A minibinder and its mutants against the NAD-binding component of a K+ transport system

The target is the NAD-binding component of a K+ transport system from Eubacteriales.

Target sequence: MNVLVVGCGKVGSRLANTLCDEGIDVSVIARTAAEADKMLEPDFKGSLLCGVPIDQDNLKKAGIESCDVVCAVTDDDNTNIMVSQLAKEVYGVKKVVSRILDPERGDIFAHFGLETVCPTKLTVEAICSAIKPMLEEKYVSFGSHMVRFTTMEIPKEFIGMTPVDIEYEENETLYAIIRADSTIEIVNNYNVVMREGDKLIFSKAI

Starting binder sequence: MKEFDENYKLTEEDKKEFKDLLKILREHMPKLSDEIYAKIIQASVIGSPKRFDENGELSQYISEEQVYKKITE

Folding the sequences together gives this model.
Amino acid sequence: MNVLVVGCGKVGSRLANTLCDEGIDVSVIARTAAEADKMLEPDFKGSLLCGVPIDQDNLKKAGIESCDVVCAVTDDDNTNIMVSQLAKEVYGVKKVVSRILDPERGDIFAHFGLETVCPTKLTVEAICSAIKPMLEEKYVSFGSHMVRFTTMEIPKEFIGMTPVDIEYEENETLYAIIRADSTIEIVNNYNVVMREGDKLIFSKAI
Amino acid sequence: MKEFDENYKLTEEDKKEFKDLLKILREHMPKLSDEIYAKIIQASVIGSPKRFDENGELSQYISEEQVYKKITE
Repeated sequence: MNVLVVGCGKVGSRLANTLCDEGIDVSVIARTAAEADKMLEPDFKGSLLCGVPIDQDNLKKAGIESCDVVCAVTDDDNTNIMVSQLAKEVYGVKKVVSRILDPERGDIFAHFGLETVCPTKLTVEAICSAIKPMLEEKYVSFGSHMVRFTTMEIPKEFIGMTPVDIEYEENETLYAIIRADSTIEIVNNYNVVMREGDKLIFSKAI
Repeated sequence: MKEFDENYKLTEEDKKEFKDLLKILREHMPKLSDEIYAKIIQASVIGSPKRFDENGELSQYISEEQVYKKITE
């Protein structure tokens, strides 16, 4: 799989490094060599080109004619939109993903068939999740099936017990334990011991 | 949902923006069809913050056809 990453800022450089570490063939377009030197790891194994990202010669040198994916992830929404449209309409790239900073723009581009990622929207969702009470029910759909996840503080009577000792409801099990140090353990054996300060995550098919 | 106003009239600012974008595209992406230039320009302008009203809804729809007519004059 060949991926062209357009942009070498904080997002683009980390994306490029992550994909390379996964064994993916990566080409990066950065604005300048200085940017690339600052942002990319010294042992980055992908290809690098510095130049104007909407320039046809630069895009061809970076391999847009044969790449499987284009990621338009510069800090400028207009550049990302232009690159994404060029990749789709001129070069027929099958998978194009655009970083769009402005949430309203992201929604509009879904109507044009562009796949977008909005950092602002994702950040707001993550912060909202982090400030919500841990004792909430959450529902996850798998097609027509649904699983309910319920988080609770460990009852005193459960301290020192194992998952075997719990009286479960029908189609319910102990899914995970959040430890006092904020690590999460998936319950995959019956030897795990529940401790003071644990938060228990139950799953139930409904 | 609110239907787009297909009769939105281009302002002089809009026309200047199209001309500026077309110049950049022709410099960096020569020999594309005017239809493809119009698609790229429309995509670039439609998402501009000024196209949205105070409720965050799109209030100034610029069609690909409007762009095409202007850049081919």

Every structure here is predicted, and every change in binding is a computational estimate rather than a measurement.

The starting binder serves as the first reference. The mutation p.Ile46Pro replaces a residue in its second helix that rests against target Ile108 and Phe112. It is predicted to impair binding. The mutant cannot be placed reliably on the target; proline, which lacks a backbone amide hydrogen, may disturb the helix.

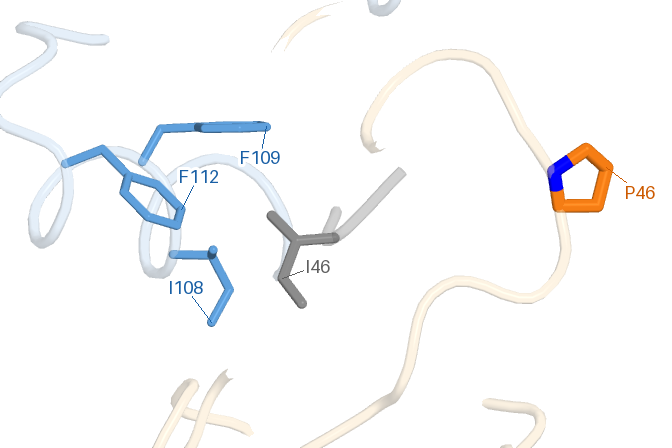
The p.Ile46Pro mutant is laid onto the reference pose, with the old side chain gray, the new one orange, and target Ile108, Phe109 and Phe112 blue. The close-ups each come from a single predicted structure, whose polar contacts are dashed; some don't hold up in repeat predictions, and the text doesn't count them.

In the same helix, p.Lys39Tyr changes a lysine that lies against target Glu89. The exchange is expected to reduce affinity. No dependable bound arrangement emerges, but losing a positive charge beside a carboxylate is a plausible cause.

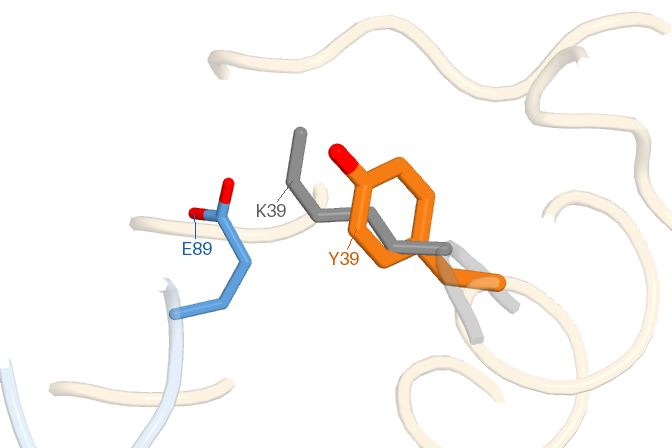
The p.Lys39Tyr mutation is shown with target Glu89.

Next door, p.Ile40His alters a side chain in contact with target Met82 and Leu86. This is predicted to impair binding. Its new contacts are uncertain, though a polar imidazole probably suits these two hydrophobic partners less well than isoleucine does.

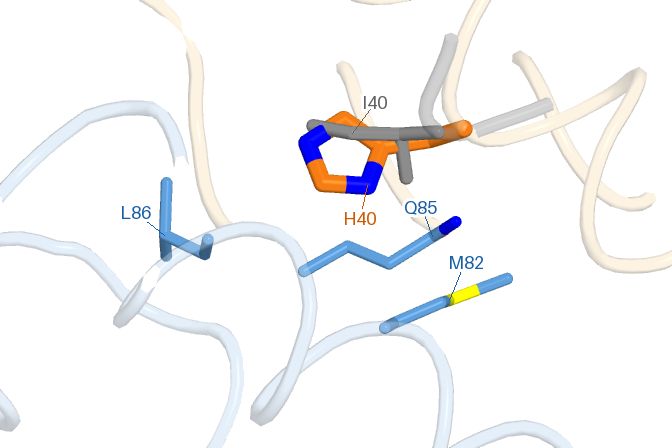
Target Met82, Gln85 and Leu86 are drawn around p.Ile40His.

The mutation p.Met29Leu falls in the loop after the binder's first helix, where methionine touches target Gln56, Leu86 and Tyr91. Leucine is expected to reduce affinity. The modelled complex is too uncertain to show why; a branched, wholly nonpolar side chain may fit this site poorly.

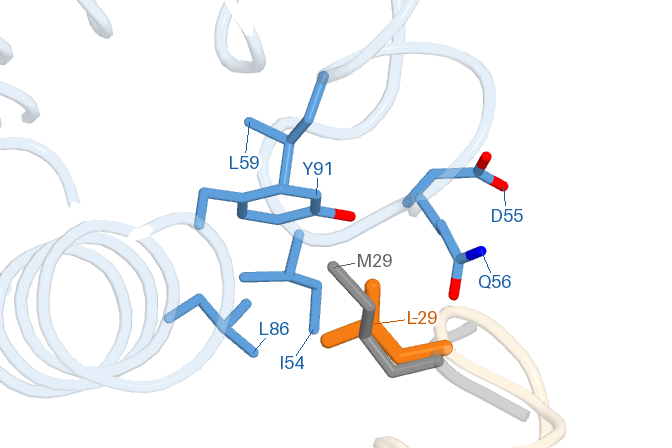
The p.Met29Leu site appears with nearby target residues, including Gln56, Leu86 and Tyr91.

With p.Met29Gln, an amide replaces the same methionine beside target Gln56, Leu86 and Tyr91. The mutation is predicted to improve binding greatly. Glutamine keeps the contacts with Gln56 and Leu86 and forms hydrogen bonds to the target's Ile54 backbone and to Tyr91. It probably succeeds by combining a reach like methionine's with a tip that satisfies polar groups. This mutant becomes the reference.

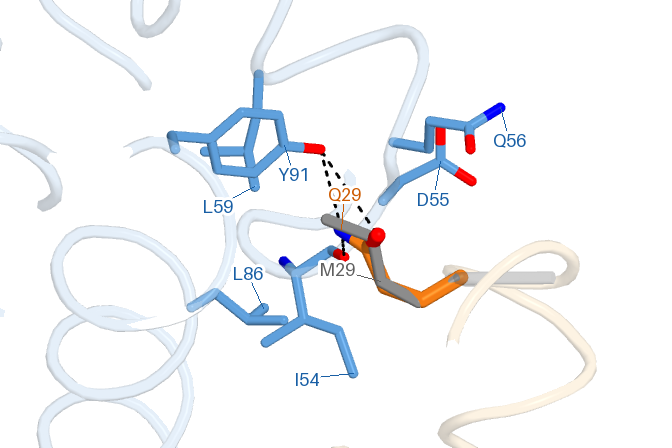
The p.Met29Gln mutation is seen among target Ile54, Gln56, Leu86 and Tyr91.

The mutation p.Gln29Phe puts an aromatic ring in place of the amide bonded to target Ile54 and Tyr91. It is expected to reduce affinity sharply. The ring touches target Gln56, Leu59, Leu86, Val90 and Tyr91, and contacts shift elsewhere, but the glutamine's hydrogen bonds are gone. Broader packing apparently cannot make up for them.

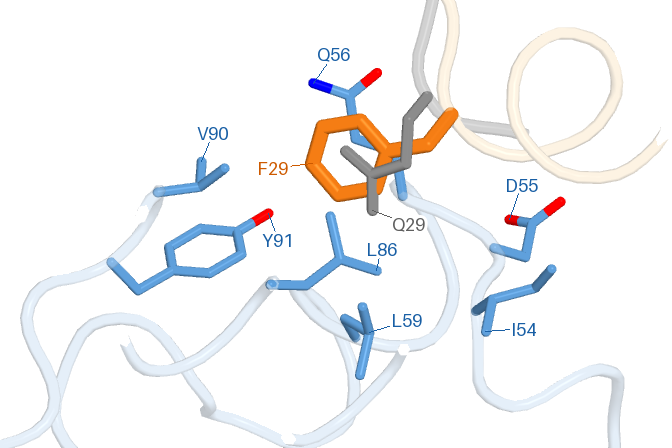
Target Gln56, Leu59, Leu86, Val90 and Tyr91 frame p.Gln29Phe.

Further along the loop, p.Leu32Trp enlarges a residue that leans on target Val90. This is predicted to impair binding severely. The mutant has no trustworthy placement, and the indole may simply be too large for the space that leucine fills.

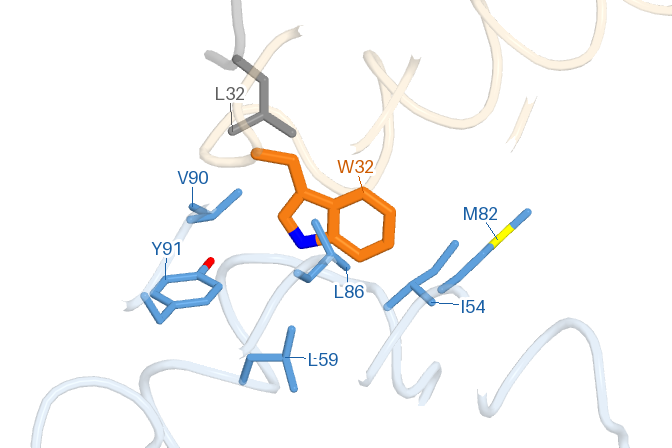
The p.Leu32Trp mutant is overlaid on the reference pose near target Leu86, Val90 and Tyr91.

Beyond the second helix, p.Ser48Trp changes a loop serine that only grazes target Arg105. The substitution is expected to reduce affinity. Tryptophan finds no lasting partner, while binder Gly47 loses its backbone hydrogen bond to Arg105, and binder Phe52 and Leu58 part from target Glu104 and Ile108, respectively. The added bulk probably displaces the loop.

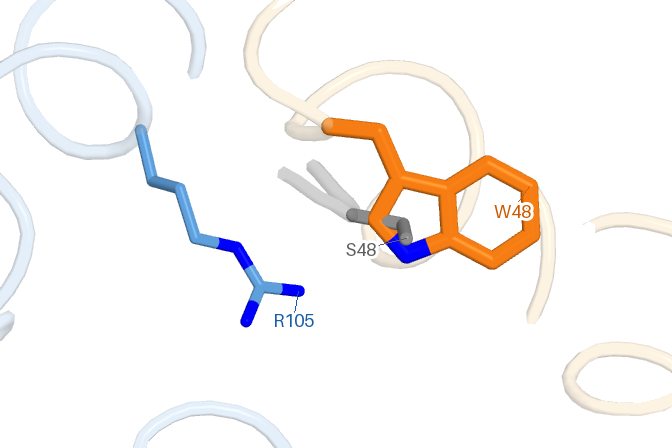
The p.Ser48Trp mutation is drawn with target Arg105.

The mutation p.Ile46Met revisits an isoleucine that, in the current reference, contacts target Phe112. It is expected to enhance affinity. Methionine meets the same ring, and binder Ile40 gains a contact with target Gln85. The contacts explain little, although a flexible, unbranched chain may settle more easily in the helix. The mutant, carrying Gln29 and Met46, is the new reference.

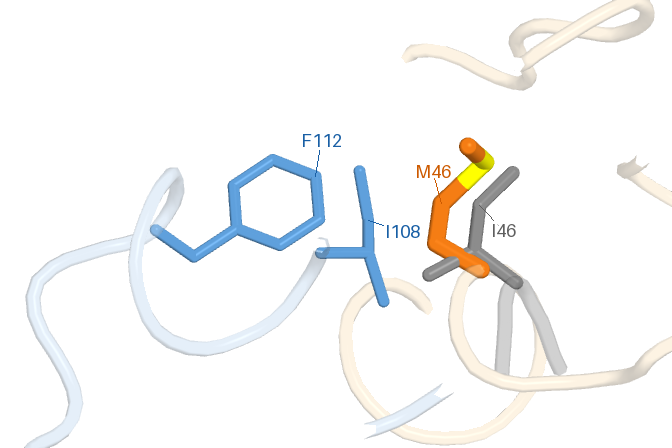
Target Ile108 and Phe112 are shown beside p.Ile46Met.

In p.Tyr61Asn, the residue replaced is a loop tyrosine with no persistent target contact. The change is predicted to impair binding strongly. Asparagine has no such contact either; elsewhere, binder Met1 leaves target Ile108 and binder Ile40 reaches target Met82. These shifts hardly account for so large an effect, and the tyrosine may instead support the binder's own fold.

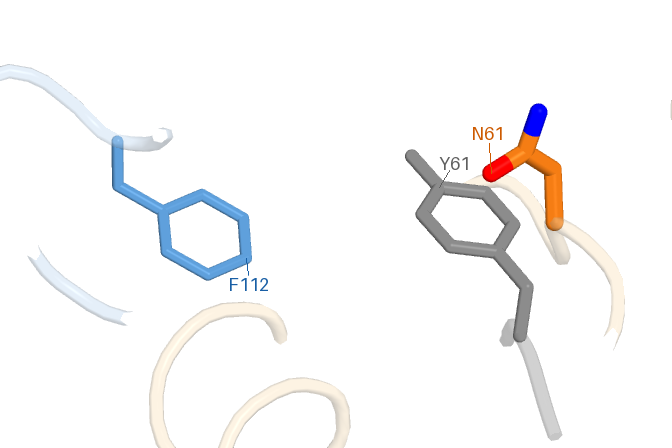
The p.Tyr61Asn site is pictured with target Phe112.

Back in the second helix, p.Ser44Val replaces a serine that lightly brushes target Ile81, Met82 and Arg105. Valine is predicted to improve binding. It sits against target Asn78 and Ile81, while binder Ile40 gains target Met82 and binder Ala43 gains target Phe112. Better filling of this space seems to outweigh the loss of a salt bridge between binder Lys39 and target Glu89. Val44 joins Gln29 and Met46 in the reference.

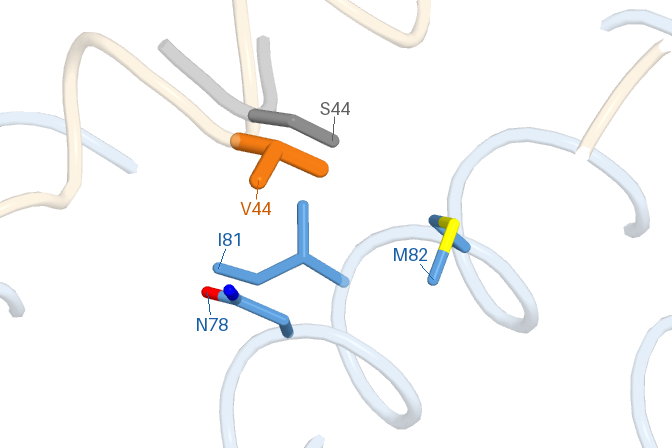
Target Asn78, Ile81 and Met82 appear around p.Ser44Val.

The mutation p.Gly47Ser adds a small side chain at the end of that helix, where the glycine backbone forms a hydrogen bond with target Arg105. Predicted affinity is essentially unchanged. Serine preserves the bond and touches target Phe109, a contact apparently too modest to matter. The reference keeps glycine.

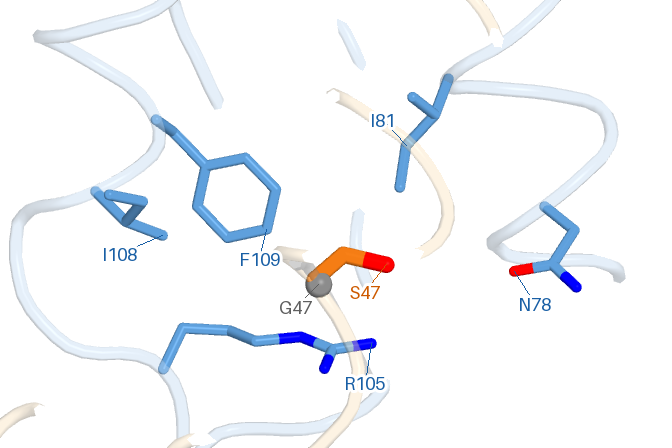
The p.Gly47Ser mutation is shown near target Ile81, Arg105 and Phe109.

With p.Gly47Glu, an acidic residue takes the place of the glycine bonded to target Arg105. It is expected to reduce affinity. Glutamate reaches target Ile81 and Phe109, but loses the backbone bond and brings its charge close to target Asp77. Repulsion and the missing bond probably both contribute.

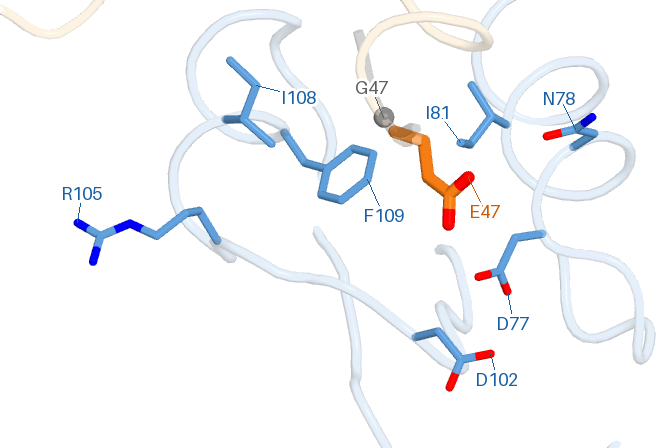
Target Asp77, Ile81, Arg105 and Phe109 surround p.Gly47Glu.

The mutation p.Gly47Trp exchanges the same glycine, with its backbone link to target Arg105, for an aromatic residue. This is predicted to impair binding. The link survives, and the indole contacts target Ile81, Ile100, Arg105 and Phe109, so the contacts alone do not explain the result. Since serine is tolerated and both larger residues are disfavored, crowding is a reasonable inference.

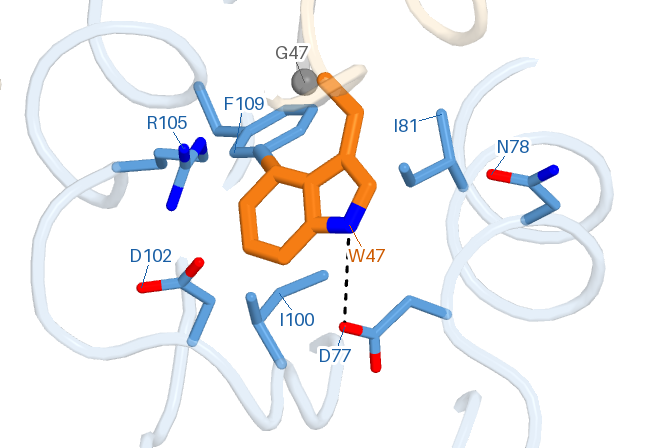
The p.Gly47Trp site is drawn with target Ile81, Ile100, Arg105 and Phe109.

In p.Gln29Ile, a branched hydrocarbon replaces the glutamine, which in this reference bonds to the backbone of target Ile54 and touches target Gln56 and Leu86. The mutation is expected to reduce affinity greatly. Isoleucine contacts all three but cannot supply the hydrogen bond, and the return of the salt bridge from binder Lys39 to target Glu89 does not compensate. As with methionine, leucine and phenylalanine here, the likely shortcoming is the lack of a hydrogen-bonding tip.

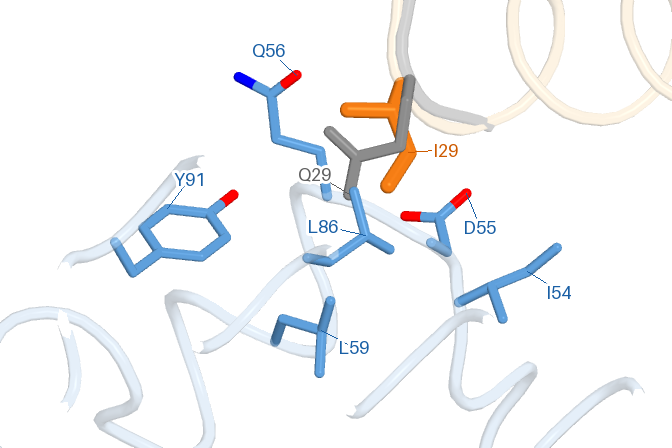
Target Ile54, Gln56 and Leu86 are among the residues shown with p.Gln29Ile.

The best design overall is p.Met29Gln/p.Ser44Val/p.Ile46Met, a combination predicted to improve binding greatly over the start.

Its sequence is: MKEFDENYKLTEEDKKEFKDLLKILREHQPKLSDEIYAKIIQAVVMGSPKRFDENGELSQYISEEQVYKKITE

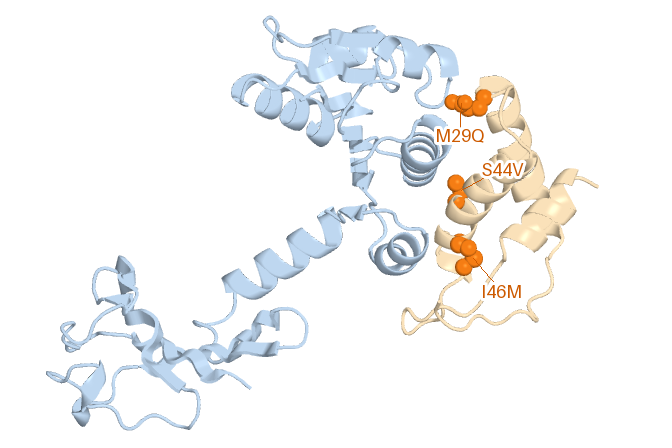
The whole final complex has the target in pale blue, the binder in pale orange, and the side chains of p.Met29Gln/p.Ser44Val/p.Ile46Met as orange spheres.

The predictions favor a binder that joins a polar anchor to closely fitted hydrophobic packing. The anchor consists of binder His28, hydrogen-bonded to target Asp55 and the Gln56 backbone, and binder Gln29, whose amide reaches the backbone of target Ile54. The packing calls for nonpolar binder side chains of moderate size: Leu32 against target Val90, Ile40 against target Met82 and Leu86, Val44 against target Asn78 and Ile81, and Met46 against target Ile108 and Phe112. Binder position 47 is best kept small, as glycine or serine, with its backbone bonded to target Arg105.

The predictions also favor retaining binder Lys39 near target Glu89, and binder Tyr61 despite its lack of a steady target contact. They argue against nonpolar residues at binder position 29, histidine at 40, proline at 46, an acid at 47 beside target Asp77, and tryptophan at 32, 47 or 48.